Q: What surface does this minibinder cover? The target is a DUF2268 domain-containing protein from unclassified Candidatus Saccharibacteria.

Target sequence: MIISENGAGGYTFTADFFRIIINDKKATDNLISHELCHAARWGGNDEWIKSLFDCLIFEGLACVLEAEFEKDKSEKSLFIKTILECTDDENKKILDLLQDKLYSNKYNYDEIFFNGNDKLPRWAGYSVGYYLVKKYLEKTNKKIEDAVADKYADFKAIVL

Starting binder: MKKKIFEFLLKLKGGTLYVFFLLNGKKVKKIRSEKFGDSEIFLKNVKEILKETRKTKKFLKKFF

Here is the predicted structure of the unmutated complex.
């Protein structure tokens, strides 16, 4: 996070954070709520993503918020539906497959988060991230809005 | 008819979130959400931004 020093008074701790969402009829409440979670986290947490685990939590928080805004909808997006249908046992299996990379900054981002492979389903990183964050919220008795800026170490201590 | 590109530009400064709606690169609407990430009002802030997004899309759709 970049902090501007021109404020001199200590009240200008701004990191200008830009997300550009191209919306040619494809923007949904889901995409917007997902990115708003990232914005809220960046505003309240200055930690850099340093590992696969950090990335799982970062995206998992956004997925939990996204699902919160879909819970009353009659039809869920394919993305959220896929994440919600991934069982605890499936998520544990995925987490086991990722175990040797969890604390590394060298991993195949596209395979883990988007494309899958022979052993990982599509969006596996989002599914596991969602699972880990839900586990954290359950164990800490927190609502998603209370956890958006929590430290990566707090998640790690609870969900691993 | 001309291709229409809608964009969202997010800028967070001092706890205030600015959401700019752009049509073909030009800003057509701004939302300002103070204390955006404060947990007490975070879900309300997100809900309000989503509501304004839907209204803006509906309004602009008339001109396509």
């Amino acid at each position: 996070m970049i902090i501007s020093e021109n404020g001199a008074g200590g009240y200008t701790f701004t990191a200008d954070f830009f997300r550009i969402i191209i919306n040619d009829k494809k923007a949904t409440d889901n995409l917007i709520s997902h990115e708003l979670c990232h914005a809220a986290r960046w505003g309240g947490n200055d930690e850099w993503i340093k590992s696969l685990f950090d990335c799982l939590i970062f995206e998992g928080l956004a997925c939990v918020l996204e699902a919160e805004f879909e819970k009353d909808k009659s039809e869920k997006s394919l993305f959220i539906k896929t994440i919600l249908e991934c069982t605890d046992d499936e998520n544990k299996k995925i987490l086991d497959l990722l175990q040797d990379k969890l604390y590394s900054n060298k991993y195949n981002y596209d395979e883990i988060f988007f494309n899958g492979n022979d052993k990982l389903p599509r969006w596996a990183g989002y599914s596991v991230g969602y699972y880990l964050v839900k586990k954290y919220l359950e164990k800490t008795n927190k609502k998603i809005e209370d956890a958006v800026a929590d430290k990566y170490a707090d998640f790690k201590a609870i969900v691993l | 008819m001309k291709k229409k590109i809608f964009e969202f530009l997010l800028k967070l400064k001092g706890g205030t979130l600015y959401v700019f709606f752009l049509l073909n690169g030009k800003k057509v609407k701004k939302i300002r959400s103070e204390k955006f990430g404060d947990s007490e009002i975070f879900l309300k802030n997100v809900k309000e931004i989503l509501k304004e997004t839907r209204k803006t899309k509906k309004f602009l759709k008339k001109f396509f």

A: It covers a largely hydrophobic helical patch around target I32, L36, A40, L65 and F69, bordered by acidic D29, E145 and D146. The binder lays a helix and a loop over this patch, and its first strand runs beside a target strand. The structures and binding effects described here are a prediction model's presumably reasonable guesses, not measurements.

Q: What happens with the binder mutations E7->N, L17->K and F36->T?

A: Binder E7 grazes target I20, I21 and I22, L17 grazes target L36 and A39, and F36 rests on target L36, A39 and A40. This mutant is far less likely to bind, by the model. It has no reliable placement, perhaps because polar residues replace hydrophobic ones over the patch.

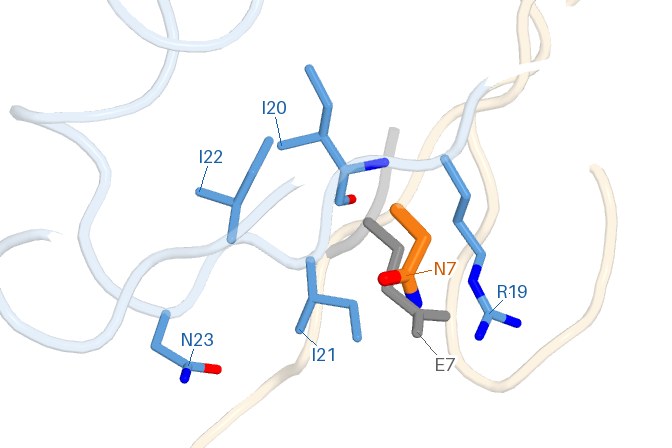
E7->N beside target I20, I21 and I22, with the old side chain gray, the new one orange and target residues blue. Each close-up shows one of several predicted models, with close polar atoms joined by dashes; some don't hold up in repeat predictions, and the text doesn't count them.

Q: And E7->L, F8->Y and F36->Y?

A: Besides E7 and F36, this changes binder F8, which lies against target I32. The mutations are predicted to weaken binding greatly. No trustworthy pose emerges. Burying tyrosine hydroxyls may be costly, but E7->L could also contribute.

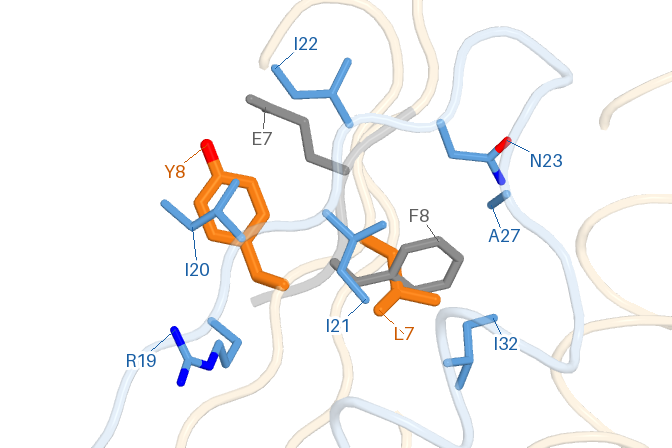
F8->Y and E7->L overlaid on the earlier pose, near target I21 and I32.

Q: What about G14->S with S39->K?

A: Both are in binder loops: G14 has no lasting contact, while S39 meets target E145 and D146. The model makes this mutant less likely to bind. K39 keeps only target D146 and forms no salt bridge, so a positive charge near acids is apparently not enough.

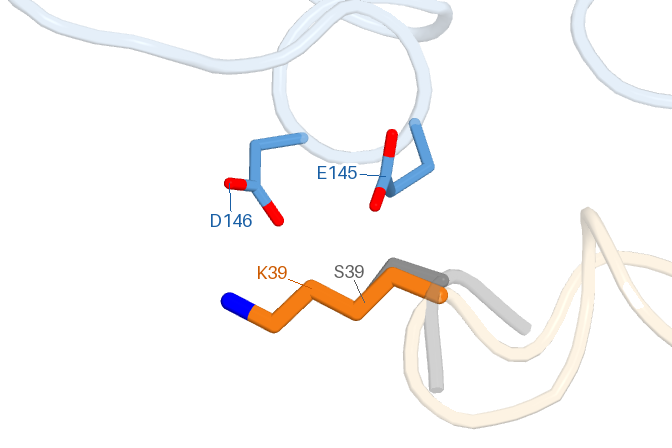
S39->K beside target E145 and D146.

Q: How do E7->Q, F8->M and K13->P fare?

A: All lie in the binder's first strand, with E7 near target I21, F8 on target I32 and K13 brushing target D16. Predicted binding is about unchanged, so the starting design stays. Q7 rests on target I21, while M8 touches target I22 and I32 and makes a backbone hydrogen bond with I20. Binder L10 loses target L36 and F36 loses target A39, possibly cancelling those gains.

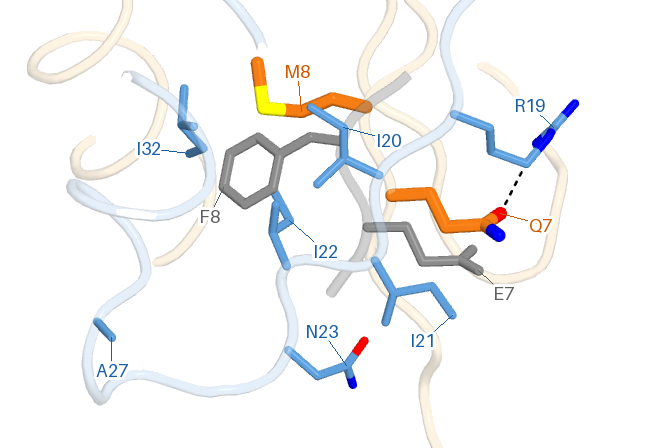
F8->M and E7->Q near target I20, I21, I22 and I32.

Q: What if F8->M comes with I5->K?

A: Binder I5, in a loop, skims target I22 and N23, and F8 sits on target I32. The pair is predicted to strengthen binding and gives the best design so far. M8 again bonds to the backbone of target I20 and touches I22 and I32. Binder F6 gains target I22, and E7 forms a salt bridge with target R19. Closer strand pairing probably helps, though neither mutation is tested alone.

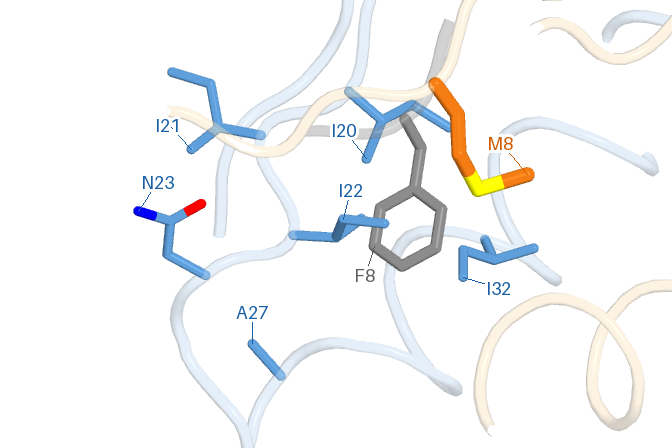
F8->M beside target I20, I22 and I32.

Q: What does M8->A do to that design?

A: It shortens the side chain spanning target I22 and I32. The mutant is less likely to bind, by the model. The backbone bond to target I20 survives, but the packing goes, and binder T53 loses target I32. Methionine's hydrophobic reach seems to matter beyond the strand pairing.

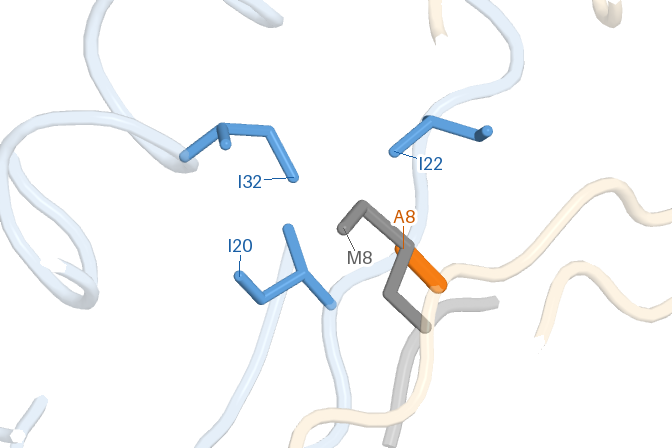
M8->A beside target I20, I22 and I32.

Q: And F6->L, on the same strand?

A: Binder F6 leans on target I22, and its backbone hydrogen-bonds to target I22 and N23. Binding is about as likely as before in the model, and F6 stays. Leucine preserves these contacts and also packs against target N23, suggesting that the aromatic ring is dispensable.

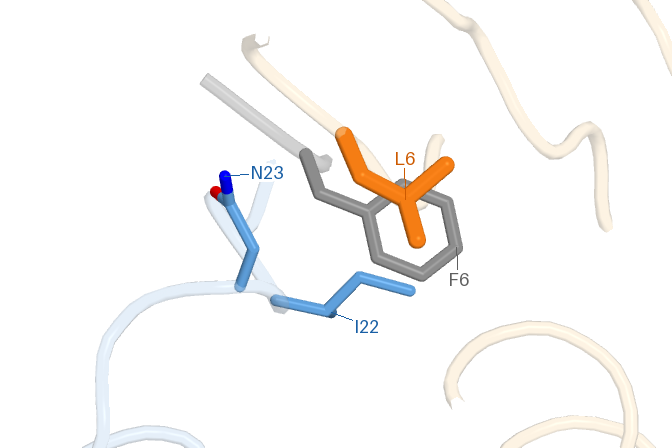
F6->L beside target I22 and N23.

Q: What about V46->F in the binder's helix?

A: V46 nestles against target L36 and F69. This mutation is predicted to weaken binding sharply. The ring additionally reaches target C37 and L65, but contacts shift elsewhere: binder S39 loses target E145, and L50 trades target D29 for S33. The extra bulk probably displaces the helix.

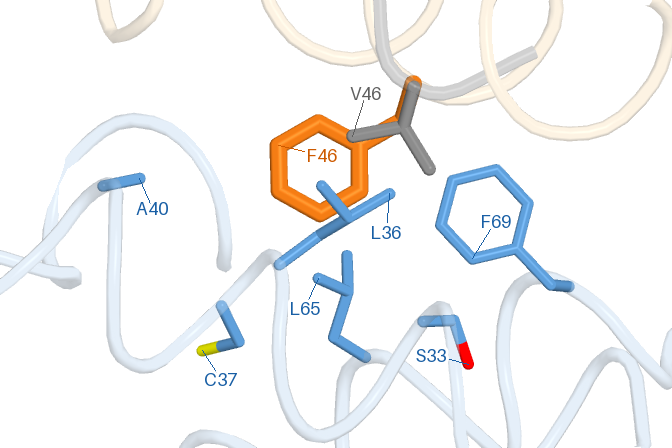
V46->F among target L36, C37, L65 and F69.

Q: And V46->F together with E7->L and F42->Y?

A: Binder E7 pairs with target R19, V46 meets target L36 and F69, and helix residue F42 sits among target A40, L65, E145 and V148. The model finds this mutant much less likely to bind and cannot place it reliably. A lost salt bridge and a buried hydroxyl may compound the crowding.

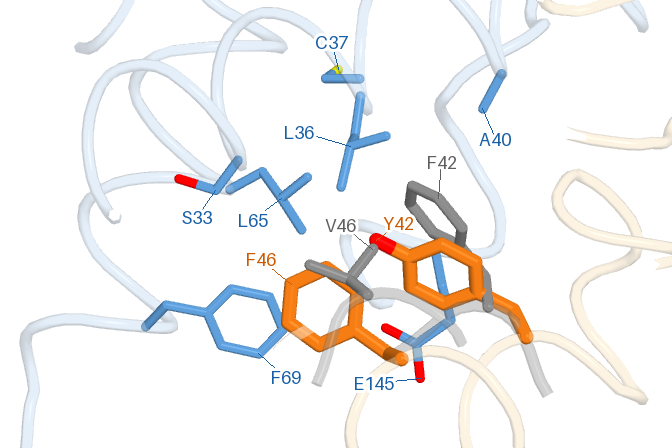
F42->Y and V46->F overlaid on the earlier pose, near target L36, A40, L65 and F69.

Q: What does S39->P do?

A: Binder S39 touches target E145 and D146, hydrogen-bonding to the latter. Proline is predicted to strengthen binding, making this the best design so far. It touches the same residues without the hydrogen bond, so contacts do not explain the gain. It may stiffen the loop leading into the helix.

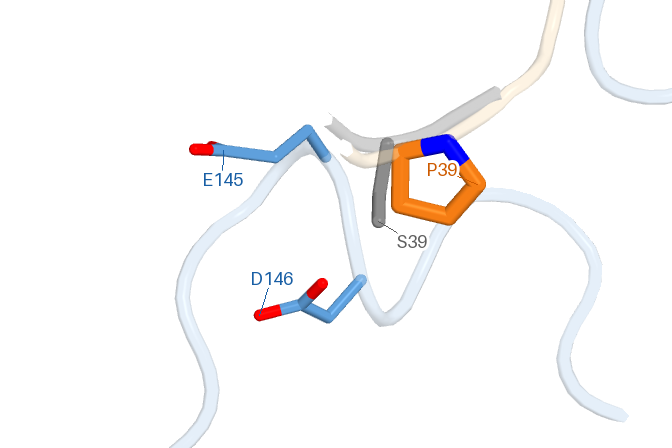
S39->P beside target E145 and D146.

Q: How about F36->V, P39->A and L50->R?

A: Binder F36 covers target L36, A39 and A40, P39 meets target E145 and D146, and helix residue L50 lies on target D29, I32 and F69. Binding becomes far less likely, by the model. V36 keeps only target A40, and the new alanine makes little contact. R50 gains a salt bridge with target D29 and a hydrogen bond to S33, but approaches the target's positive K73. Lost loop packing and repulsion plausibly outweigh the new bonds.

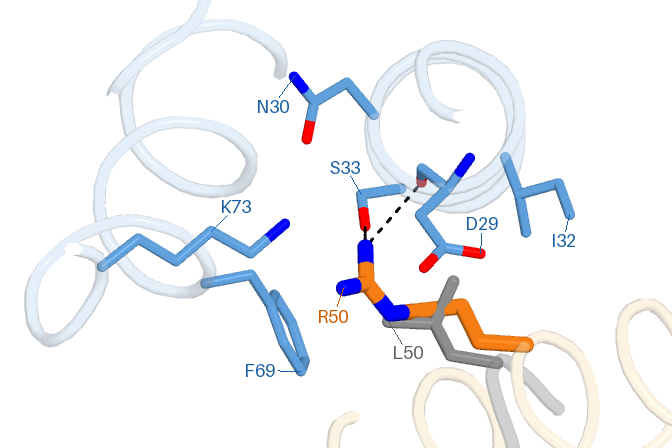
L50->R among target D29, S33, F69 and K73.

Q: And F36->H, G37->A and F42->V?

A: Binder F36 and F42 both press on target A40 and nearby residues, while G37 just brushes it. These mutations are predicted to weaken binding severely. The pose is uncertain, perhaps because removing both phenyl rings strips away too much hydrophobic surface.

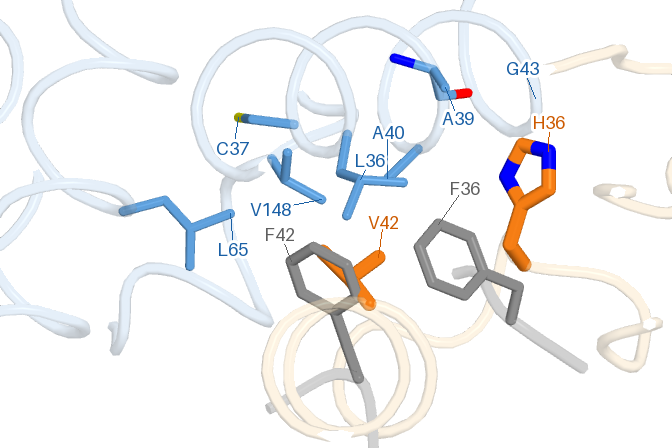
F42->V and F36->H near target L36, A40, L65 and V148.

Q: What about L12->M?

A: Binder L12, on the first strand, lightly touches target residues including A39 and W42. The predicted chance of binding hardly moves, so L12 stays. Methionine picks up target A39 as binder F36 lets it go, which looks like an even exchange.

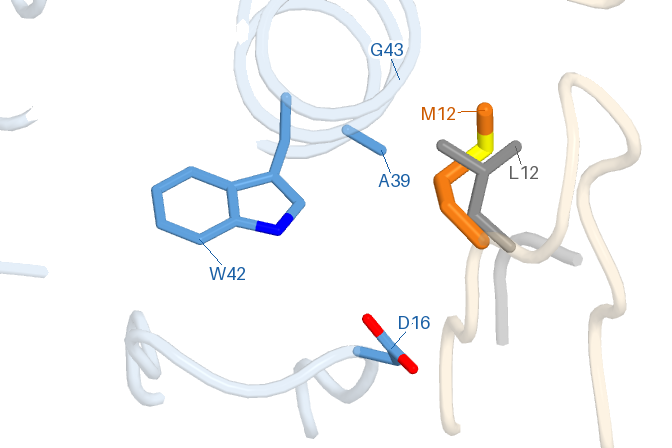
L12->M near target A39 and W42.

Q: How do G37->M and P39->Y fare?

A: In the binder's loop, G37 skims target A40 and P39 rests on target E145 and D146. The pair is predicted to weaken binding. M37 contacts target A40 and G43, while Y39 moves onto target A40, V148 and A149 and hydrogen-bonds to the target backbone. These added contacts do not explain the decline; glycine and proline may better suit the loop's shape.

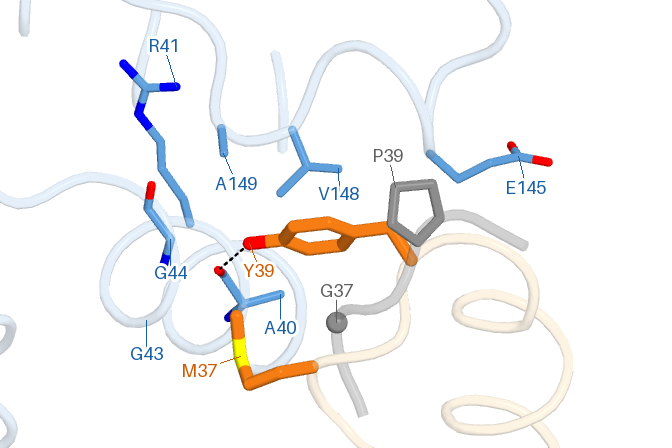
P39->Y and G37->M near target A40, G43, V148 and A149.

Q: And K11->D with G37->S?

A: Binder K11, on the first strand, lies against target D16, and G37 is close to target A40. This mutant is less likely to bind, by the model. D11 leaves target D16 and only grazes F18, while S37 settles on target A40. Either the charge reversal or the loss of glycine's flexibility could be responsible.

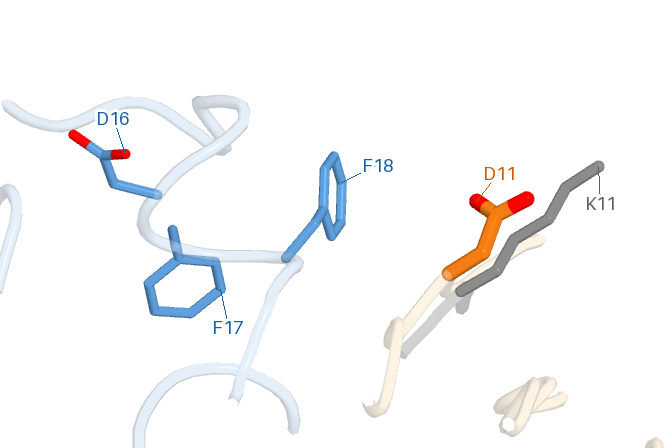
K11->D near target D16, F17 and F18.

Q: What happens with L17->P, L43->I and K57->S?

A: Binder L17 grazes target L36 and A39. In the helix, L43 contacts target F69 and E145, and K57 hydrogen-bonds to the backbone of target A27. Binding is predicted to weaken greatly. I43 loses target F69, P17 and S57 have no stable contacts, and binder F36 loses target L36. Proline may also disrupt the binder's second strand.

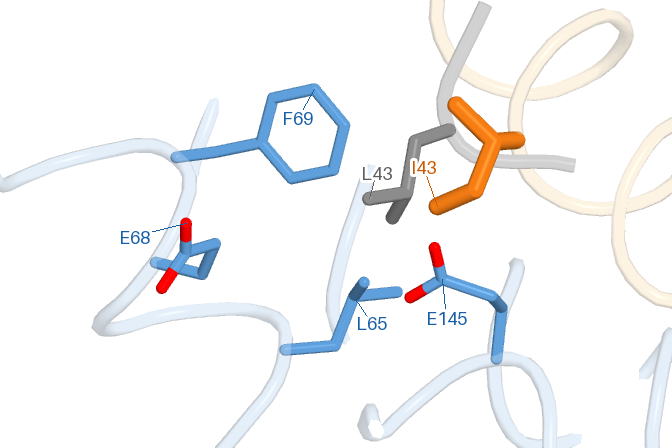
L43->I near target F69 and E145.

Q: And L9->D, L43->Q and I49->L?

A: Binder L9 lies along target R19, L43 against target F69 and E145, and I49 on target L36. The model rates this mutant far less likely to bind. D9 forms a salt bridge with target R19, and L49 keeps target L36. Q43 hydrogen-bonds to target E68 and E145 but leaves F69, and binder F42 loses target V148. The polar gains seem a poor substitute for hydrophobic packing.

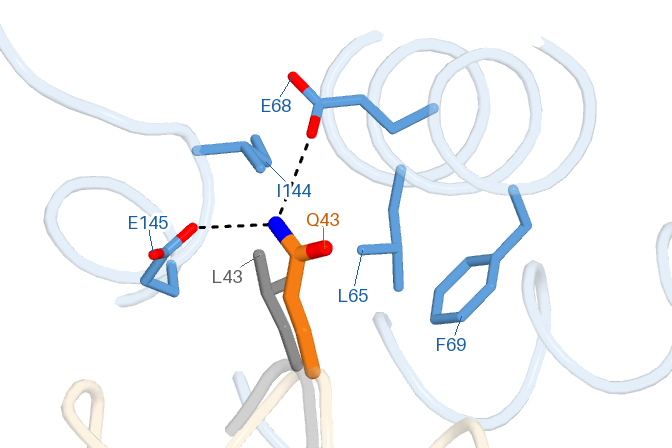
L43->Q near target E68, F69 and E145.

Q: What about K11->D, G15->K and F64->Q?

A: Binder K11 touches target D16, while loop residues G15 and F64 have no regular partner. This mutant is more likely to bind, by the model, and becomes the best design so far. D11 brushes target F17, K15 brushes target G43, and Q64 stays free. Binder L12 gains target W42, while F36 loses target A39. The cause is unclear, especially as K11->D also appears in a mutant with weaker predicted binding.

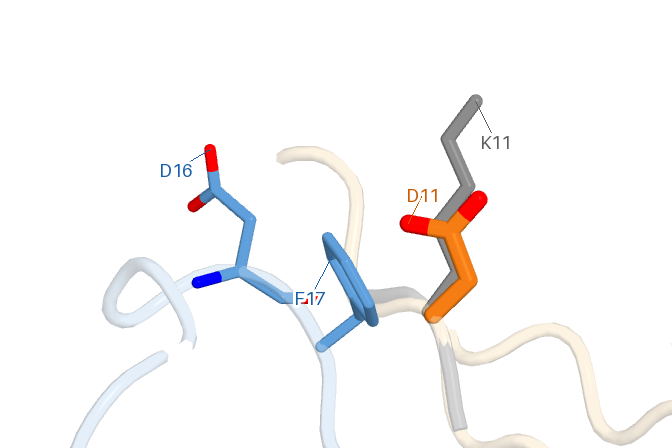
K11->D near target D16 and F17.

Q: And L17->G with K57->R?

A: Binder L17 still skims target L36 and A39, and K57 bonds to the backbone of target A27. The pair is predicted to weaken binding sharply. Arginine keeps that bond, but G17 has no lasting contact and binder L12 loses target W42. L17 may support the binder's own fold, although it is never changed alone.

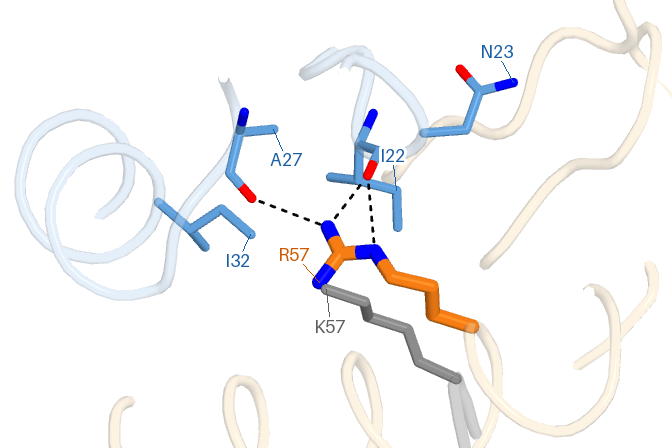
K57->R near target A27 and I32.

Q: Which design is best overall?

A: It carries I5->K, F8->M, K11->D, G15->K, S39->P and F64->Q, and by the model is far more likely to bind than the starting design.

Final binder: MKKKKFEMLLDLKGKTLYVFFLLNGKKVKKIRSEKFGDPEIFLKNVKEILKETRKTKKFLKKFQ

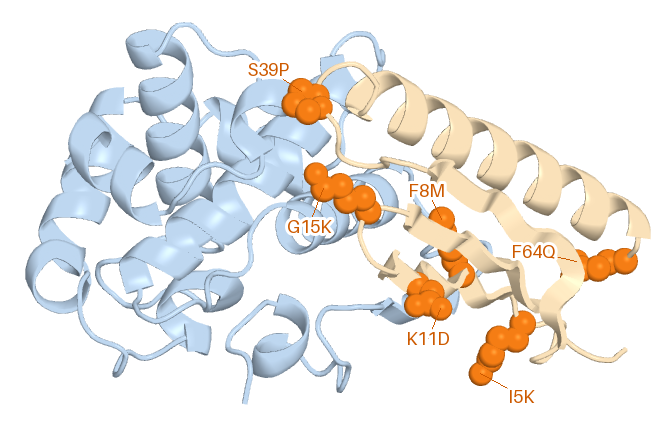
The final complex, with the target pale blue, the binder pale orange and side chains that differ from the start as orange spheres.

Q: What does this target want from a binder?

A: The predictions favor closely fitting hydrophobic side chains over target I32, L36, A40, L65 and F69: phenylalanines at binder positions 36 and 42, a compact valine at 46, and aliphatic residues at 43, 49 and 50. At the rim, binder R54 pairs with target D29, and K57 bonds to the backbone of target A27.

They also favor a strand paired with target I20 to I22, with methionine at binder position 8 and either phenylalanine or leucine at 6. Proline suits position 39, and binder G37 and L17 seem worth keeping.

They disfavor a bulky ring at 46 and alanine at 8. Polar replacements at 36, 43 and 50 also look best avoided, even where they add hydrogen bonds or salt bridges, though that evidence comes only from combined mutations.